# Designing a nanobody against a DUF2771 family protein

The target is a DUF2771 family protein from Sciscionella, possibly a single domain of it.

Target sequence: MRRYLLPVILGSLLLLTACSAPKPGVSAFTDGDSVRMEPLQYCDVQGTNCTQNGNAAGRLEAVPGKPVQISVDGEISDAPWRVEYRMLDDAGNLSAACSPLYLPGQQFSYTVRPPQGQRLQLINVYQLGGRVTVGPRGVEFGVRGTWTALTAPGAQLPKPGEALCPNVSS

Starting nanobody: QVQLVESGGGLVRPGGSLRLSCAASGSIAGFLLMGWYRQAPGKQRELVARILYNGDTYYADSVKGRFTISRDNAKNAVYLQMNSLKPEDTAVYYCNALDTQRDFTEYWGQGTQVTVSS

In silico complex, binder last:
């Protein structure tokens, strides 16, 4: 009796849950506030099937003089990943900075510390991998996933193809 | 600061084999890629083989099927097994590594001579 009821119930639950596979997320923390972000874009490991979610950007208002801690899910850190962030100075000049490229298992977090007088506008996280291109300049990876936190009022999503950090060079 | 030191070069007859070693003074687990280049007299330095952090490999067409690159993170070393050597393989062989932690810093060894001659 219990054996027959259990397979029927489990079968129904498995069917309901088999259609969803969560994508890895990125969390950002600053000054007691946090946001968890789903990817704007996420591809399979071959780079052939990608999903887009233009509404996935997080909002986390940065406070001048306070760092922003970025934490990535383990699946993101199973491939090379890095952080880009963009800032404005008091004169309205835009600049960008990049983290190191982290290899699998090196670390799971990065702390964004803007220089004095710079105000964060946005933070991008890239997971690399999928395709590998070897050429005279070294190795280039395809981007597998992107996550964005908007960190100032009026900050806008990056334009497609606007990444400023090199994927790989040599 | 990491230093790379090559060894295993020498004189060998055509058809012979050599195994080059590249010993690093520190951990190689954090290098994005390591590789072997060679430079023959009067020629530009050319890529021979690369090995990525994940073990994937790339070979120049002139050495495919004859050369095998490998890495051993526990020994902080990279190897080049060279089989079926030809006179055109004569060159100084250099170990190279790329570290992504310090703005893509590149490291080079001093080179080891390989001579393939009758």
């Amino acid at each position: 009796m219990r054996r027959y009821l259990l397979p029927v119930i489990l079968g129904s639950l498995l069917l309901l849950t088999a259609c969803s596979a969560p994508k890895p997320g990125v969390s950002a923390f600053t000054d007691g506030d946090s946001v968890r972000m789903e990817p704007l874009q996420y591809c399979d490991v071959q780079g052939t099937n990608c999903t887009q979610n233009g509404n996935a950007a997080g909002r986390l208002e940065a406070v001048p003089g306070k760092p922003v801690q970025i934490s990535v899910d383990g699946e993101i850190s199973d491939a090379p990943w890095r952080v880009e962030y963009r800032m404005l100075d008091d004169a309205g000049n835009l600049s960008a900075a990049c983290s190191p490229l982290y290899l699998p298992g090196q670390q799971f977090s990065y702390t964004v510390r803007p220089p004095q007088g710079q105000r964060l506008q946005l933070i991008n996280v890239y997971q690399l991998g999928g395709r590998v291109t070897v050429g005279p300049r070294g190795v280039e990876f395809g981007v597998r996933g992107t996550w964005t936190a908007l960190t100032a009022p009026g900050a806008q999503l990056p334009k497609p193809g606007e990444a400023l950090c090199p994927n790989v060079s040599s | 600061q990491v230093q790379l030191v090559e060894s295993g070069g020498g004189l060998v007859r055509p058809g012979g084999s050599l195994r080059l070693s590249c010993a690093a003074s520190g951990s190689i687990a954090g290098f994005l890629l390591m590789g072997w280049y060679r430079q023959a007299p009067g020629k530009q330095r050319e890529l021979v083989a690369r090995i990525l952090y994940n073990g994937d490999t790339y070979y120049a067409d002139s050495v495919k099927g004859r050369f095998t690159i490998s890495r051993d993170n526990a020994k902080n070393a990279v190897y080049l097994q060279m089989n079926s050597l030809k006179p055109e393989d004569t060159a100084v062989y250099y170990c190279n590594a790329l570290d992504t932690q310090r703005d893509f810093t590149e490291y080079w060894g001093q080179g080891t001579q390989v001579t393939v001659s009758s």

The site combines strands and loops. It includes the target's hydrophobic Pro80, Leu101, Leu103 and Pro104, its charged Arg82, and the stretch from Val132 to Phe141. Numbering is sequential along each chain and follows no antibody scheme. All structures and binding effects here are computed, and none is measured.

## 1. Y53M

For the Y53M variant, we'd expect binding to be far weaker than the starting design's. In CDR2, binder Tyr53 lies against target Pro80, Leu103, Pro104 and Phe141. With methionine, the nanobody cannot be placed reliably. A flat aromatic ring probably suits this proline-rich surface better than a flexible chain does, and Tyr53 stays.

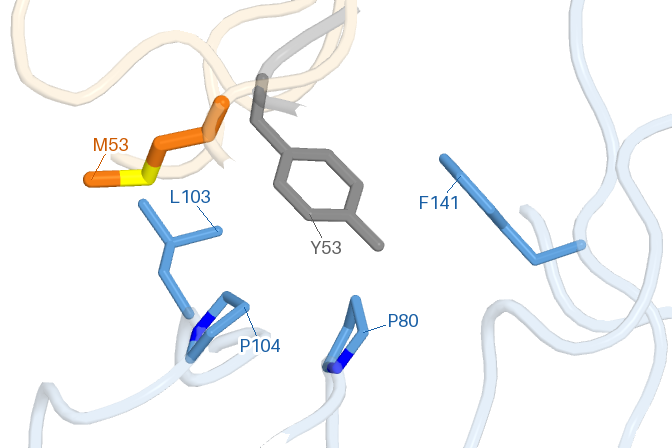
Y53M beside target Pro80, Leu103, Pro104 and Phe141, with the old side chain gray, the new one orange and target residues blue. These views use one predicted model apiece and draw its polar contacts as dashes; a bond that most other predictions lack is treated as absent in the text.

## 2. Q101T

Variant Q101T is predicted to enhance affinity over the starting design. In CDR3, binder Gln101 hydrogen-bonds to target Gln106, whereas threonine only grazes target Pro100 and Gln106. Binder Leu33 also leaves target Val139. These contacts do not explain the gain. Q101T is carried forward.

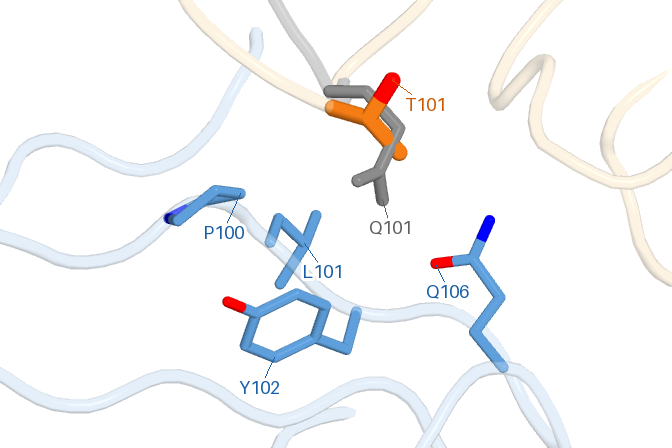
Q101T with target Pro100, Leu101, Tyr102 and Gln106.

## 3. Y58Q

In the model, Y58Q behaves as a poorer binder than the best design so far. Binder Tyr58 covers target Val134, Gly135 and Pro136, while glutamine reaches only Val134. Despite some new packing elsewhere, binder Leu47 loses target Pro136, and binder Arg50 loses its hydrogen bonds to the target backbone. The broad ring may steady this region, and it is retained.

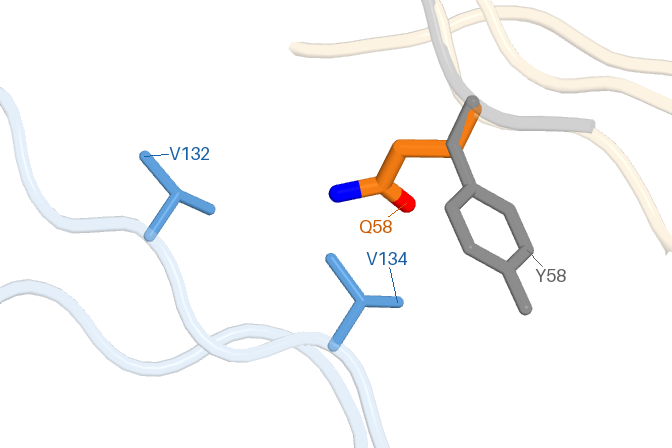
Y58Q with target Val132 and Val134, the old binder overlaid on the new pose.

## 4. L52F

The prediction for L52F is that binding is sharply down from the best design so far. Binder Leu52 rests on target Val139, but phenylalanine yields no dependable pose. Its larger, rigid ring may not fit the available space. The mutation is dropped.

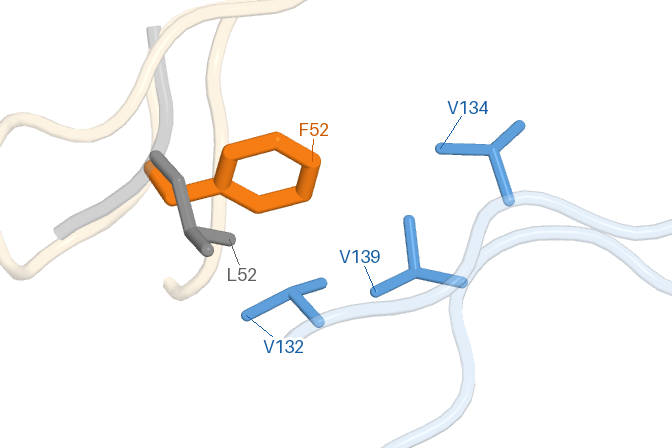
L52F near target Val132, Val134 and Val139.

## 5. Y58I/F104Q

The Y58I/F104Q variant is predicted to be a weaker binder than the best design so far. Binder Ile58 keeps only target Val134, and binder Leu47 and Arg50 suffer the same losses as with Y58Q. Binder Gln104 trades phenylalanine's packing against target Arg82 and Val168 for contact with Pro166 and a hydrogen bond to Asn167. Losing either ring could be responsible, and neither mutation is kept.

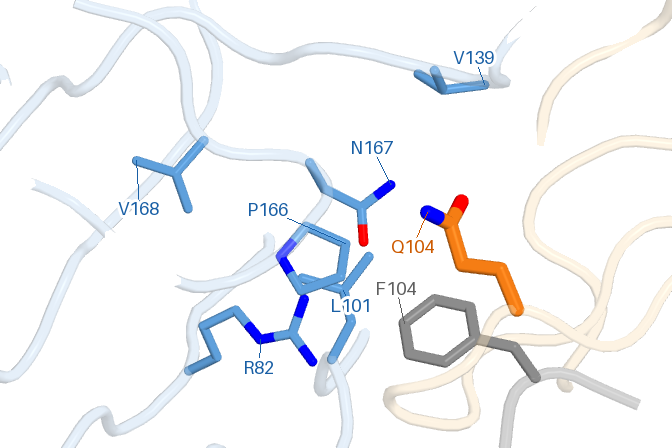
F104Q among target residues including Arg82, Pro166, Asn167 and Val168.

## 6. R50V

For R50V, we'd expect binding to be far stronger than that of the best design so far. Binder Arg50 touches target Val134 and hydrogen-bonds to the backbone of Gly135 and Pro136. Valine instead sits on target Val139, and the pose shifts.

Binder Leu47 now forms a backbone-to-backbone hydrogen bond with target Pro136 and contacts Gly138, while binder Leu33 reaches target Phe141. In exchange, binder Leu32 and Leu52 leave target Val139, and binder Tyr53 leaves target Phe141. A compact nonpolar side chain seems to let the target loop settle against the nanobody framework. R50V is carried forward with Q101T.

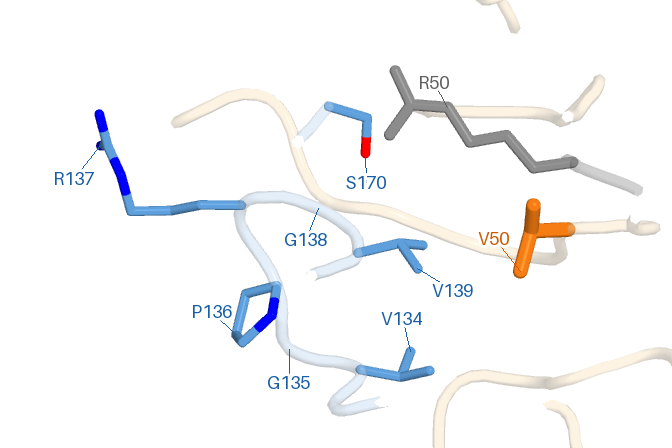
R50V with target Val134 through Val139 and Ser170.

## 7. F104D

Variant F104D is predicted to lower affinity relative to the best design so far. Binder Phe104 contacts target Arg82, Leu101, Asn167 and Val168, whereas aspartate offers only a salt bridge to Arg82. The backbone hydrogen bond from binder Arg102 to target Arg82 also disappears. Charge pairing apparently cannot repay the lost packing, so Phe104 stays.

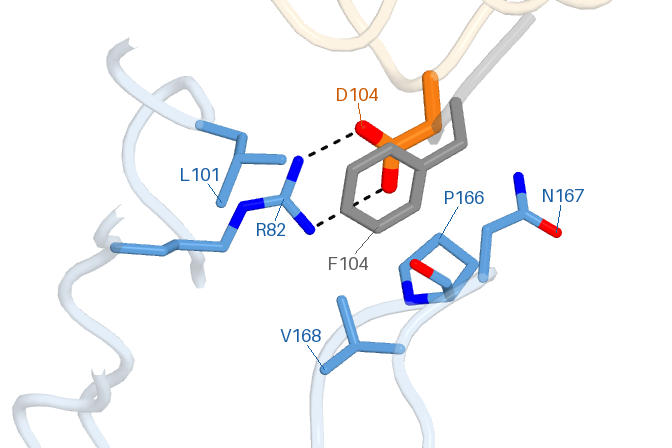
F104D with target Arg82, Leu101 and Pro166 through Val168.

## 8. T100L

In the model, T100L behaves as a much poorer binder than the best design so far. Binder Thr100 nestles against target Leu101 and Leu103, with a backbone-to-backbone hydrogen bond to Leu101. Leucine keeps only the Leu101 packing, and binder Arg102 loses its contacts with target Arg82 and Cys98. The added bulk probably displaces the CDR3 backbone. Thr100 is retained.

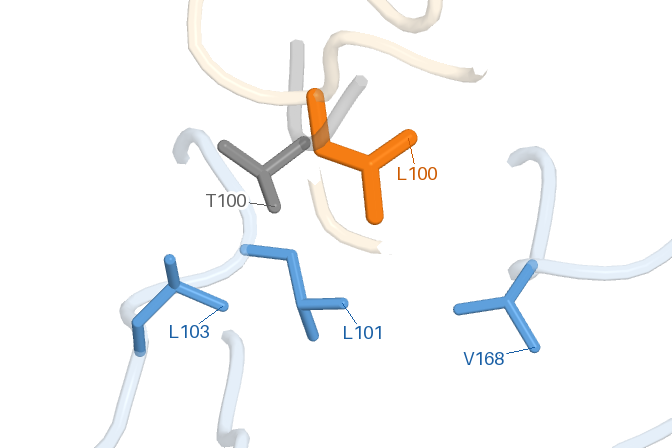
T100L beside target Leu101, Leu103 and Val168.

## 9. Y58W/R102W

The prediction for Y58W/R102W is that binding falls steeply from the best design so far. Binder Trp102 preserves arginine's contacts with target Arg82 and Cys98. Binder Trp58 keeps target Val134 but loses Val132, and the hydrogen bond between binder Leu47 and target Pro136 disappears. This hints at crowding around binder position 58, although neither mutation is tested alone. Both are dropped.

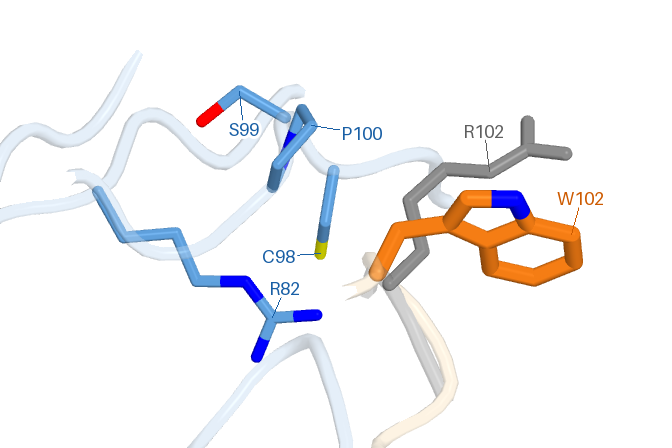
R102W with target Arg82, Cys98, Ser99 and Pro100.

## 10. L52I/R102V

The L52I/R102V variant is predicted to be a stronger binder than the best design so far. Binder Ile52 touches target Phe141, as leucine does. Binder Val102 keeps the backbone hydrogen bond to target Arg82 and the contact with Cys98, and adds Pro100. That nonpolar packing may help, but the credit cannot be divided between the mutations. Both are carried forward.

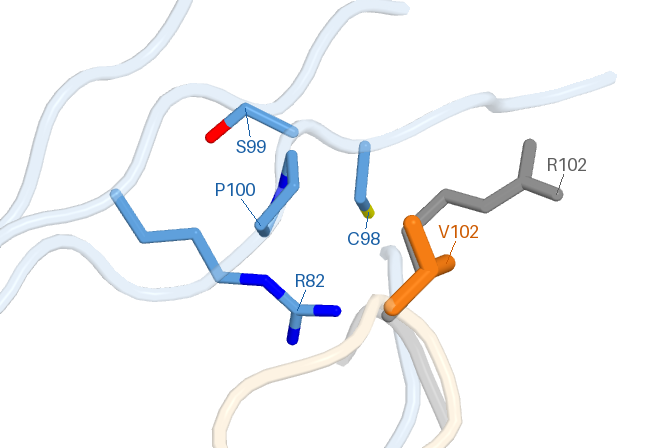
R102V with target Arg82, Cys98, Ser99 and Pro100.

## 11. L32P/Y53R

For L32P/Y53R, we'd expect binding to be far weaker than that of the best design so far. Binder Leu32 contacts target Leu101 and Phe141, and binder Tyr53 covers target Pro80, Leu103 and Pro104. The variant has no trustworthy placement. Proline may distort CDR1, arginine may put charge on a hydrophobic patch, or both. Neither is kept.

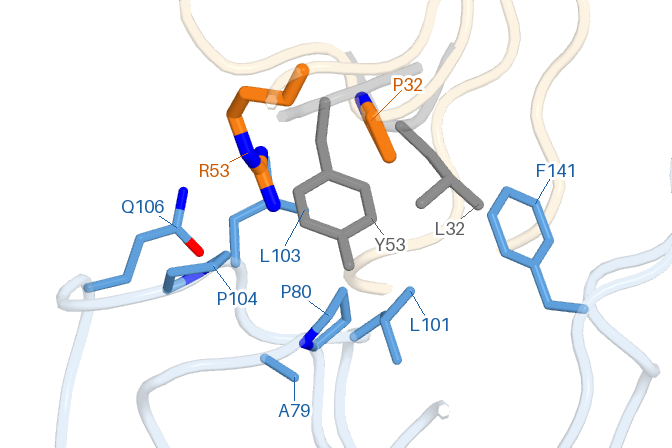
L32P/Y53R overlaid on the earlier design's pose, near target Pro80, Leu101, Leu103, Pro104 and Phe141.

## 12. V102G

Variant V102G is predicted to lower affinity greatly relative to the best design so far. Binder Gly102 retains the backbone hydrogen bond to target Arg82 but loses valine's packing against Cys98 and Pro100. The backbone bond alone seems insufficient, and glycine may also loosen the loop. Val102 stays.

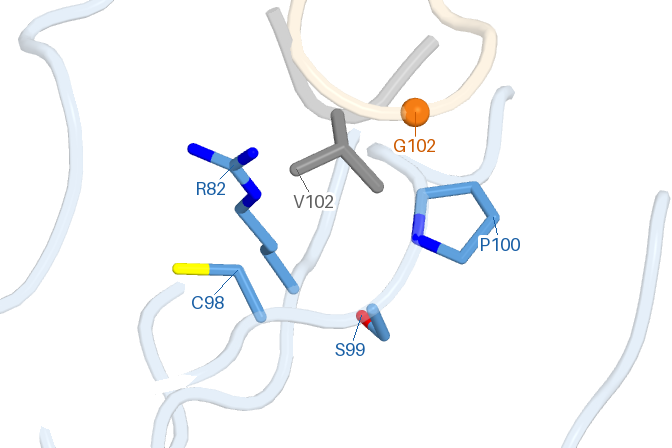
V102G with target Arg82, Cys98, Ser99 and Pro100.

## 13. T101V/V102R

In the model, T101V/V102R behaves as a much poorer binder than the best design so far. Binder Thr101 brushes target Arg82 and Pro100, and binder Val102 engages those residues and target Cys98. Neither replacement makes lasting contact. This part of CDR3 appears to disengage, though either mutation could be the cause. Both are dropped.

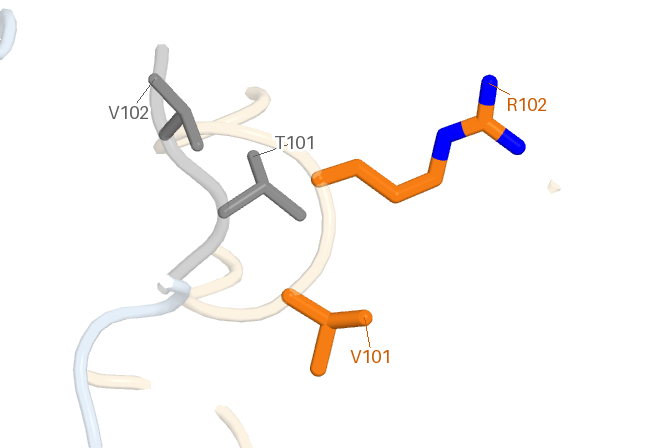
T101V/V102R with the old binder overlaid on the new pose and no target residue near enough to draw.

## 14. E106K

The prediction for E106K is that binding is about level with the best design so far. Binder Glu106 has no persistent target contact, while lysine touches target Ser170 and hydrogen-bonds to its backbone. Ser170 ends the chain shown and may be too mobile to offer much. The mutation is not adopted.

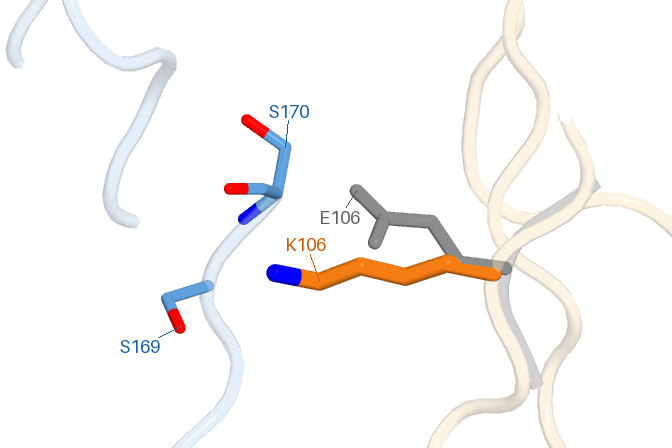
E106K beside target Ser169 and Ser170.

## 15. V50R/V102R

The V50R/V102R variant is predicted to be a far weaker binder than the best design so far. The pose shifts as binder Arg50 exchanges valine's contact with target Val139 for its earlier partners, Val134, Gly135 and Pro136. Binder Leu47 loses its hydrogen bond to target Pro136 and its contact with Gly138. Binder Arg102 loses target Arg82 and Cys98 and merely skims Pro100. The result fits the lesson of R50V, although both reversions may contribute. Neither is kept.

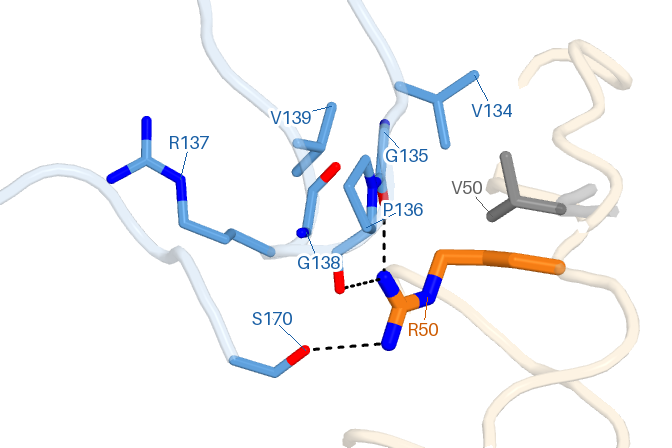
V50R with target Val134 through Val139 and Ser170.

## What this target wants from a binder

The best design overall is R50V/L52I/Q101T/R102V. It is predicted to bind far more strongly than the start, and its interface is modelled with confidence.

Final sequence: QVQLVESGGGLVRPGGSLRLSCAASGSIAGFLLMGWYRQAPGKQRELVAVIIYNGDTYYADSVKGRFTISRDNAKNAVYLQMNSLKPEDTAVYYCNALDTTVDFTEYWGQGTQVTVSS

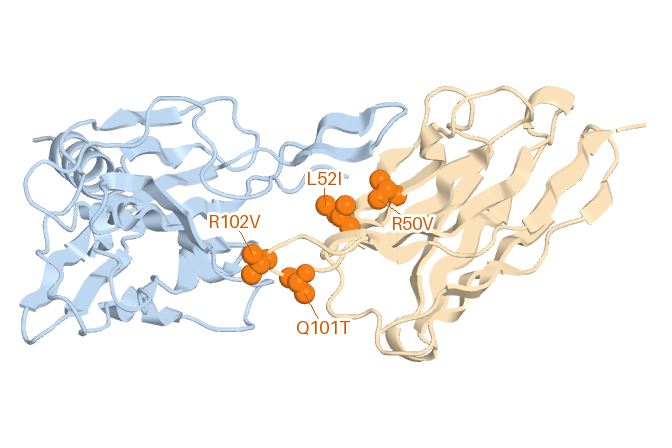
The final complex, with the target pale blue, the binder pale orange and the side chains that differ from the start as orange spheres.

The predictions favor compact nonpolar side chains at binder positions 50 and 102, where valines meet target Val139 and target Cys98 and Pro100, respectively. They favor aliphatic residues at binder positions 32 and 52, against target Phe141. They also favor keeping the binder's aromatic rings: Tyr53 on target Pro80, Leu103 and Pro104, Tyr58 on target Val132 and Val134, and Phe104 on target Arg82, Leu101 and Val168. Backbone hydrogen bonds from binder Leu47, Thr100 and Val102 complete this packing, and threonine is preferred to glutamine at binder position 101 for unclear reasons.

On the binder, the predictions argue against arginine at 50, phenylalanine at 52, leucine at 100, glycine at 102, and trading aromatic packing for polar contacts. An added hydrogen bond or salt bridge does not by itself mean stronger predicted binding.